The target is a bacterial KilA-N domain-containing protein.

Target sequence: MAKINVENAEITVIRQNEDDFISLTDMARSQLQEHIIFRWLSLKSTIEYLGEWKMLYNPDFNCTEFGAIKNAAGSNNFVLSVKTWIERTNAIGIVSKAGRYGGTYAHRDIAYHFGMWISPRFQLLLVKVRNDRETVERS

Starting binder sequence: MTRKERIARSLRELTRTSKELVKTGELKGIFEMIAGTDNEEYFKEFEEIFKQIIIFLIFLYVVVKLEIERDKANQ

Folding the sequences together gives this model.
Amino acid sequence: MAKINVENAEITVIRQNEDDFISLTDMARSQLQEHIIFRWLSLKSTIEYLGEWKMLYNPDFNCTEFGAIKNAAGSNNFVLSVKTWIERTNAIGIVSKAGRYGGTYAHRDIAYHFGMWISPRFQLLLVKVRNDRETVERS
Amino acid sequence: MTRKERIARSLRELTRTSKELVKTGELKGIFEMIAGTDNEEYFKEFEEIFKQIIIFLIFLYVVVKLEIERDKANQ
């Protein structure tokens, strides 16, 4: 286990099976944004990525439960916790830990997808703002 | 200094500068310039996304530092 410090953020990294797992919780907490992990995991696109990432390397992955979760994703009332995801699918790319170093840890590849999620949200905001400006200017 | 070390330094500085923009309130001026509006609800959404960009910068720094550490172990 290691800790990497950057600009008053302390990020815990766990090494499992020669792979690094990075604390999503520590990263999000650094900006008081812990809630976004929950939102990100509940997206159908995220769930589809997690399923594709795991199918080649996890013989215990529960594809039936994955299919059920994927079909439920995208509804207005859909909610998925990390614990439920792991329990239903036997996922290995996300780890939930309790105690002093508790939180959500993700394999580097999966944490990368978390980061890429932000870019479309930024683009969509700018489009919404531009559309509102054009409406006002015409009025 | 290695390429990875230069990248890590740049990521640290981007992180520092980005956090300072939020702290000083300068981010609002940047938003108004880019978006052409001072709408408070849109600014709050912009600020949330900007903080999430800082999270991604921190993630990238961590990845680069882990790669540097791995390189040292192989020497």

All structures and binding effects described here are computational predictions, with no experimental measurement behind them.

## Variant 1

Once T15F+A35I+F59L+K65Q is in the sequence, predicted affinity is higher, and this variant becomes the baseline. In the binder's second helix, Ile35 keeps alanine's backbone hydrogen bond to target Arg133 and adds packing against Phe122, Leu126 and Val129. In the first, Phe15 reaches target Val6 as well as Glu7. In the third, Leu59 retains the target pocket of Ile22, Met27, Ala111 and Tyr112, and Gln65 stays against target Ile4. Extra hydrophobic burial plausibly helps, though no single edit can take the credit.

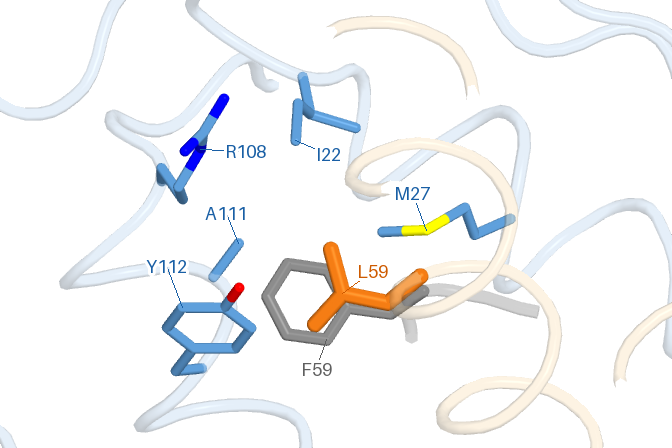
F59L, with the old side chain gray, the new one orange, and target Ile22, Met27, Arg108, Ala111 and Tyr112 blue. Only one of the repeated predictions is pictured each time, with dashes for its possible hydrogen bonds; the text counts only contacts that most of the models share.

## Variant 2

The binder is changed by F15H+Y42K+Q52Y+I54T. Severe impairment of binding is predicted, and the baseline stays. No reliable complex emerges, so only the old contacts offer clues. Binder Tyr42 lies across target Leu125, Lys128 and Val129 and hydrogen-bonds to Asp132, while binder Gln52 bonds to target Arg121 and the Phe114 backbone. Lysine and tyrosine, respectively, may be unable to reproduce these fits.

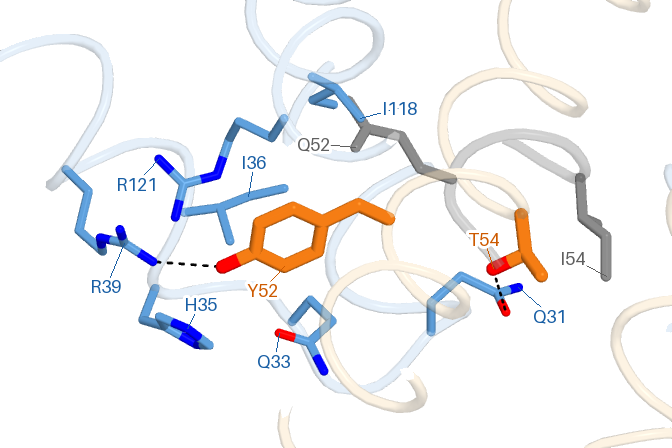
Q52Y+I54T with target residues including Gln31, Ile36, Ile118 and Arg121.

## Variant 3

Y61R is predicted to destabilize the complex greatly and is dropped. Tyr61, in the binder's third helix, covers Ile4 and Val6 on a target strand. Arginine's placement is uncertain, but a flexible, charged side chain is probably a poor substitute for a ring over this nonpolar patch.

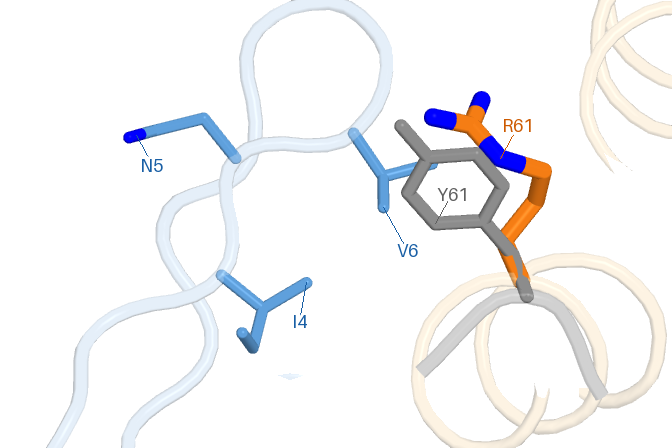
Y61R beside target Ile4, Asn5 and Val6.

## Variant 4

With R16L+K19R+I53S in place, expected affinity is far lower, and the baseline stands. Before the edits, binder Arg16 rests on target Glu7, binder Lys19 grazes target Glu7 and Gln31, and binder Ile53 meets target Ile118. The variant has no dependable bound arrangement. Removing a positive charge near glutamate or a hydrophobic partner for isoleucine could each contribute.

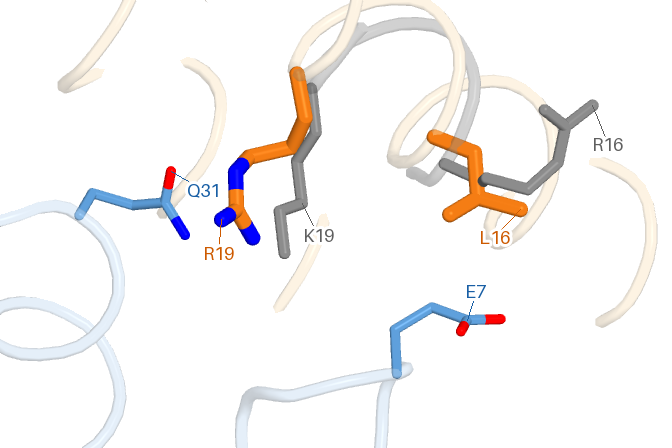
R16L+K19R with target Glu7 and Gln31.

## Variant 5

The binder receives K51L, and modelled binding is enhanced, giving a new baseline. Both side chains at this third-helix position lie against target Gln33, but leucine does so without a charge to desolvate, and it favors helices. Hydrogen bonds also appear from binder Lys19 to target Gln31 and from binder Glu48 to target His35, while binder Arg16 leaves target Glu7. The benefit may therefore be partly indirect.

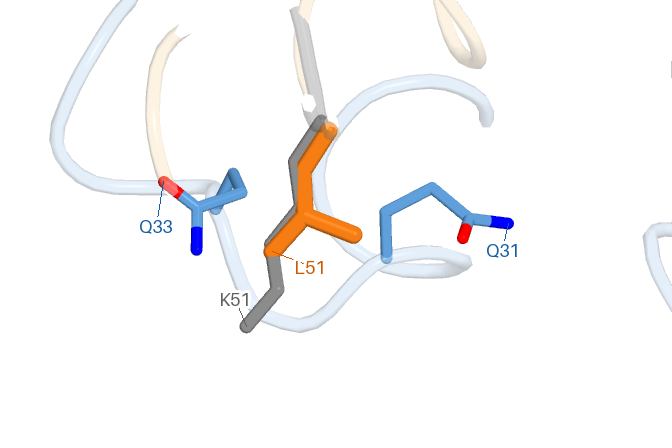
K51L beside target Gln31 and Gln33.

## Variant 6

The computed outcome of R12N+G29N+R70K is a much less stable complex, so the variant is discarded. Binder position 12 trades packing on target Glu7 for a hydrogen bond. Binder Lys70, like arginine, pairs with target Asp20 near the positive Arg15 and Arg108. Binder position 29 has no lasting target contact either way. These contacts do not explain the loss.

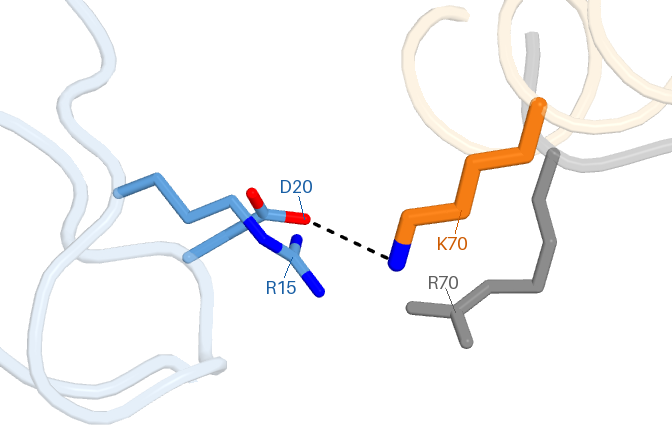
R70K with target Arg15 and Asp20.

## Variant 7

Once E48S is introduced, predicted affinity is lower, and glutamate is retained. Glu48, in the binder's third helix, forms salt bridges with target Arg39 and Arg121 and a hydrogen bond with His35. Serine instead bonds to target Gln33, and nearby packing shifts. A short, neutral side chain apparently cannot replace an acid between arginines.

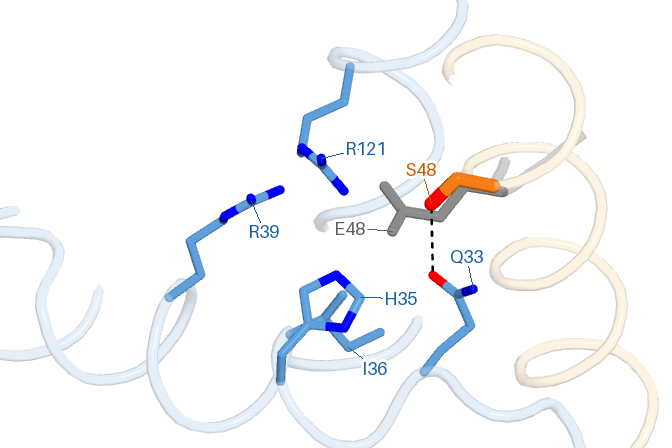
E48S with target Gln33, His35, Ile36, Arg39 and Arg121.

## Variant 8

The binder is altered by F15M+E48D+E67F+E69I. What follows is a large predicted impairment, and no edit is kept. The new contacts cannot be assigned with confidence. Phenylalanine cannot preserve binder Glu67's salt bridge to target Arg108, and aspartate shortens the acid facing target Arg39 and Arg121, so weakened charge pairing is one possible cause.

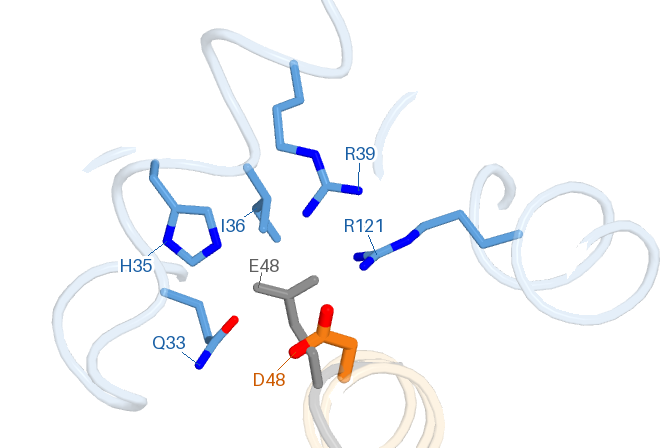
E48D, laid onto the baseline's pose, with target Gln33, His35, Ile36, Arg39 and Arg121.

## Variant 9

L51K+I53Y+F56L+R70Y destabilizes the modelled complex and is set aside. Binder Tyr53 only brushes target Ile118, where isoleucine packs, and binder Leu56 loses phenylalanine's contact with target Met116. Binder Tyr70 hydrogen-bonds to target Arg15 and Asp20 but gives up the salt bridge. L51K also reverses an edit that is favorable alone, so the other edits need not all be harmful.

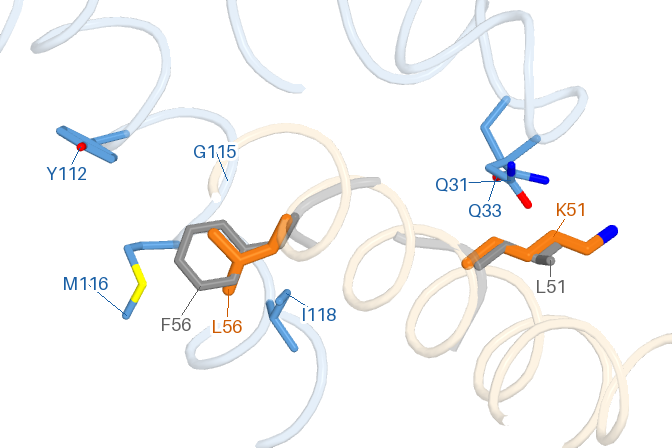
L51K+F56L with target residues including Gln33, Gly115, Met116 and Ile118.

## Variant 10

With R12N+E20K+E47K in the sequence, computed affinity is higher, and all three edits enter the baseline. Binder Asn12 hydrogen-bonds to Glu7 in a target loop, replacing arginine's packing. Binder positions 20 and 47 make no persistent target contact, so their charge reversals may act through overall electrostatics or the binder's own fold. The same hydrogen bond appears in variant 6, so it does not guarantee a gain.

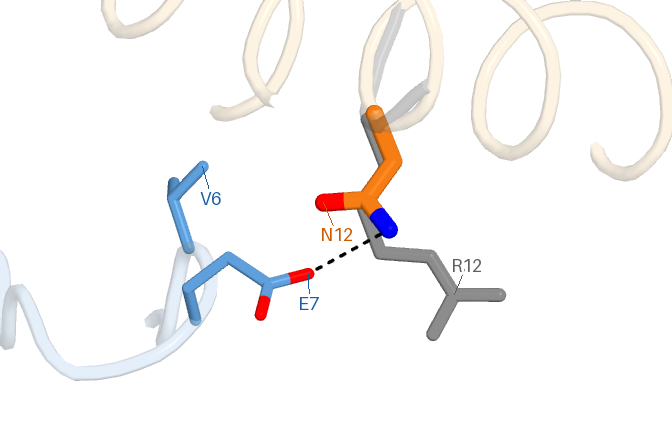
R12N beside target Val6 and Glu7.

## Variant 11

The binder takes on I55R+F56I+I58V+V62L. Predicted binding is badly impaired, and the baseline holds. These edits alter the third helix's hydrophobic face, where Ile55 meets target Met27, Ala28, Gln31 and Gln33, and Phe56 covers target Gly115 and Met116. Binder Ile58 and Val62 share target Ile11. No convincing docking remains, perhaps because a new charge and several new shapes disrupt a close fit.

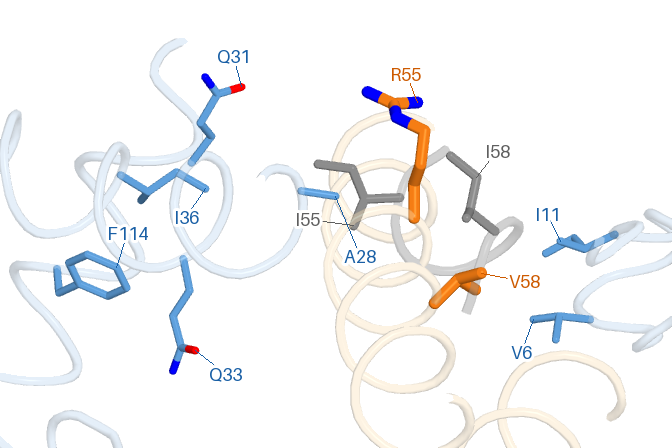
I55R+I58V with target residues including Val6, Ile11, Ala28, Gln31 and Gln33.

## Variant 12

R70K alone is expected to destabilize the complex and is not adopted. Arg70, late in the binder's third helix, forms a salt bridge with target Asp20 despite the nearby target Arg15. Lysine holds no steady contact here, suggesting that arginine's reach helps. Lysine does make the bridge in variant 6, however, so that explanation is tentative.

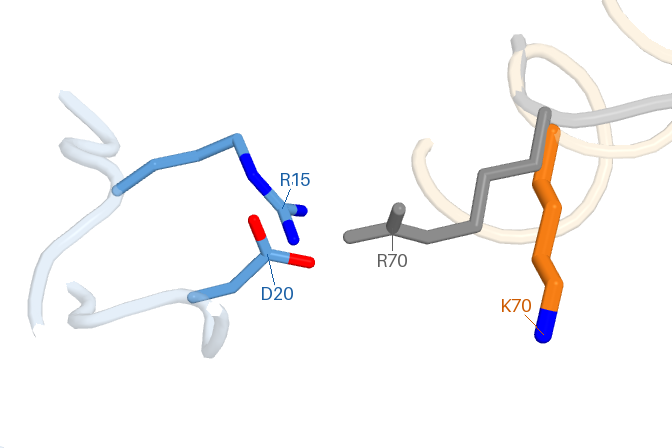
R70K beside target Arg15 and Asp20.

## Variant 13

Once I54V is made, predicted affinity is far lower, and isoleucine stays. Both binder side chains rest against target Gln31. Valine is a carbon smaller and somewhat less suited to a helix, but the contacts do not account for so large an effect.

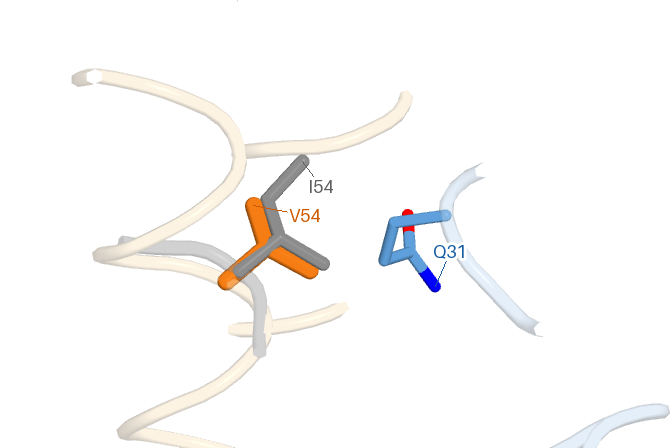
I54V beside target Gln31.

## Variant 14

The binder is changed by E45T+L59W+L66W. Modelled binding suffers greatly, and the edits are dropped. Threonine removes the charge through which binder Glu45 pairs with target Arg39 and Arg121. Tryptophan may overfill the pocket around binder Leu59, or the site of binder Leu66 against target Val13 and Asp20. Without a trustworthy bound structure, crowding remains an inference.

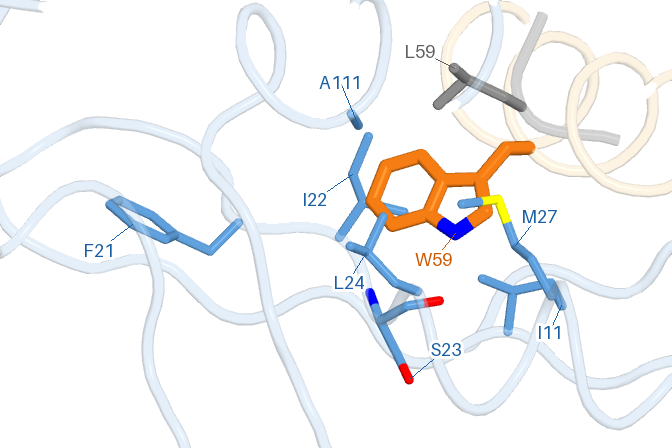
L59W, laid onto the baseline's pose, with target residues including Ile11, Ile22, Met27 and Ala111.

## Variant 15

The predicted outcome of E48D is a less stable complex, leaving the baseline unchanged. Binder Asp48 keeps the negative charge yet exchanges the salt bridges to target Arg39 and Arg121 for a hydrogen bond to Gln33, as serine does. Together, these substitutions suggest that the position needs glutamate's length as well as its charge.

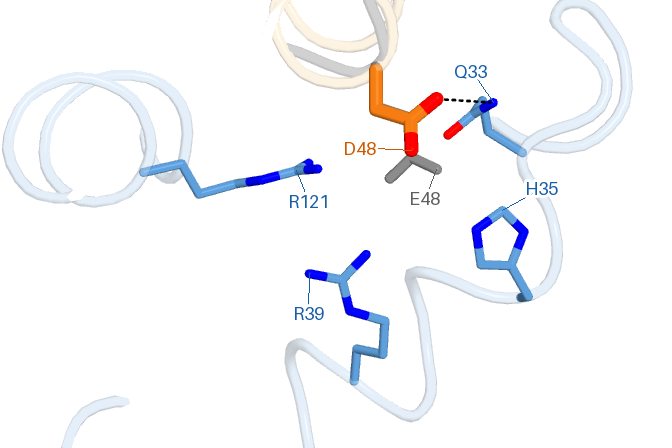
E48D with target Gln33, His35, Arg39 and Arg121.

## Variant 16

With Y42D+I55A+L59E present, expected affinity is much lower, and the variant is rejected. Its placement on the target is unresolved. In the baseline's geometry, binder Asp42 would face the like-charged target Asp132, binder Ala55 would offer less surface to target Met27 and Ala28, and binder Glu59 would bury a charge in a hydrophobic pocket. Any of these could be costly.

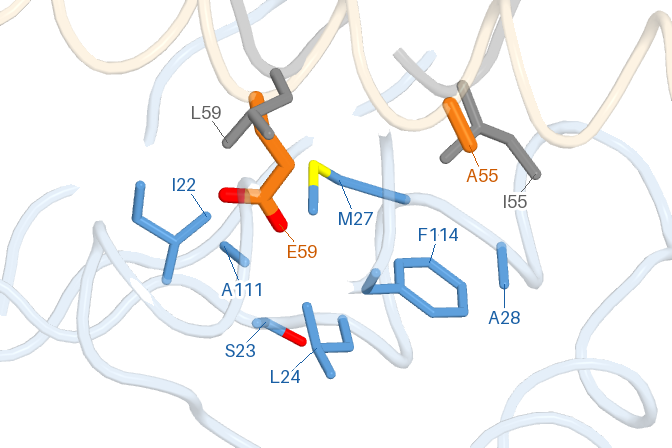
I55A+L59E, laid onto the baseline's pose, with target residues including Ile22, Met27, Ala28 and Ala111.

## Variant 17

L60I strongly destabilizes the computed complex and is not carried forward. Binder Leu60 only skims target Tyr112, and isoleucine has no steady target contact. Farther away, binder Asn12 and Lys19 lose their hydrogen bonds to target Glu7 and Gln31, while binder Gln52 gains contact with target Trp117. Branching near the backbone may disturb how the binder's helices sit together.

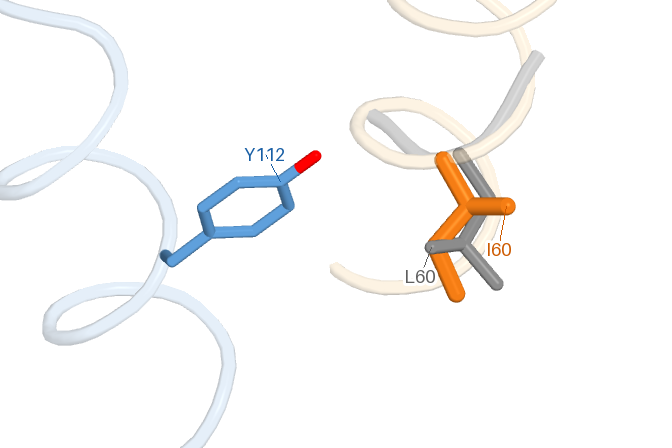
L60I beside target Tyr112.

## Variant 18

The binder acquires L51N+I53V+V62Y+R70H. A steep decline in binding is predicted, and the baseline remains. Binder Val62 fits among target Ile4, Ile11 and Ile22, where tyrosine may be too large. The variant also gives up binder Leu51 and Arg70, each preferred to lysine in single edits. No well-defined complex is available to separate these effects.

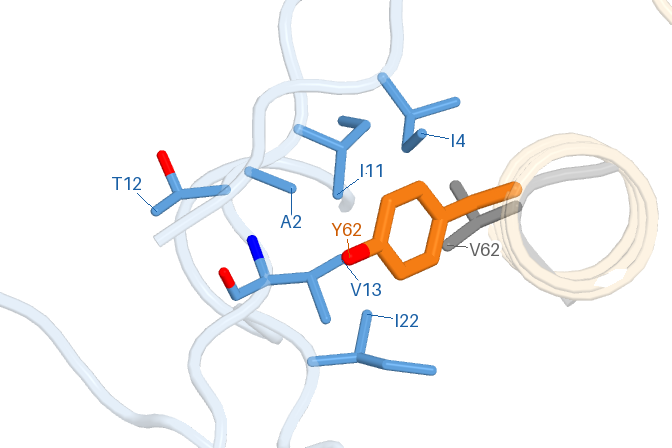
V62Y, laid onto the baseline's pose, with target residues including Ile4, Ile11, Val13 and Ile22.

## The resulting design

The best design is variant 10, which carries R12N+T15F+E20K+A35I+E47K+K51L+F59L+K65Q and is predicted to bind far better than the starting binder.

Final binder sequence: MTRKERIARSLNELFRTSKKLVKTGELKGIFEMIIGTDNEEYFKEFKEIFLQIIIFLILLYVVVQLEIERDKANQ

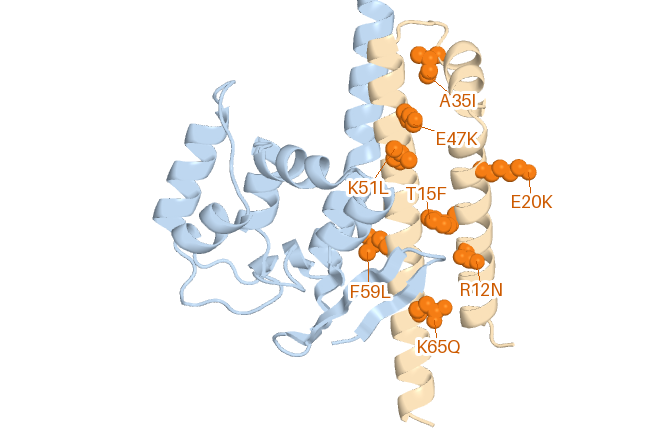
The whole final complex, with the target pale blue, the binder pale orange and side chains that differ from the start as orange spheres.

## What the target favors

The predictions favor a closely fitted hydrophobic face on the binder's third helix. Binder Ile55, Ile58, Leu59 and Val62 supply medium-sized aliphatic groups to the target surface around Ile11, Ile22 and Met27, with binder Tyr61 covering target Ile4 and Val6. Binder Tyr42, Phe46 and Ile49, joined by Ile35 from the second helix, lie along the target helix bearing Phe122, Leu125 and Val129. Single edits support leucine at binder positions 51 and 60, isoleucine at 54 and tyrosine at 61.

Around this face, the favored design uses long polar side chains. Binder Glu45 and Glu48 pair with target Arg39 and Arg121, binder Glu67 with target Arg108, and binder Arg70 with target Asp20, while binder Gln52 reaches the target's Phe114 backbone. Of these, only Glu48 and Arg70 are tested alone.

The predictions argue against shortening those two residues, placing arginine at binder position 61, or assuming that similar aliphatic side chains are interchangeable. Less directly, the combined edits warn against charges at binder positions 55 and 59 and against oversized rings at 59 and 62.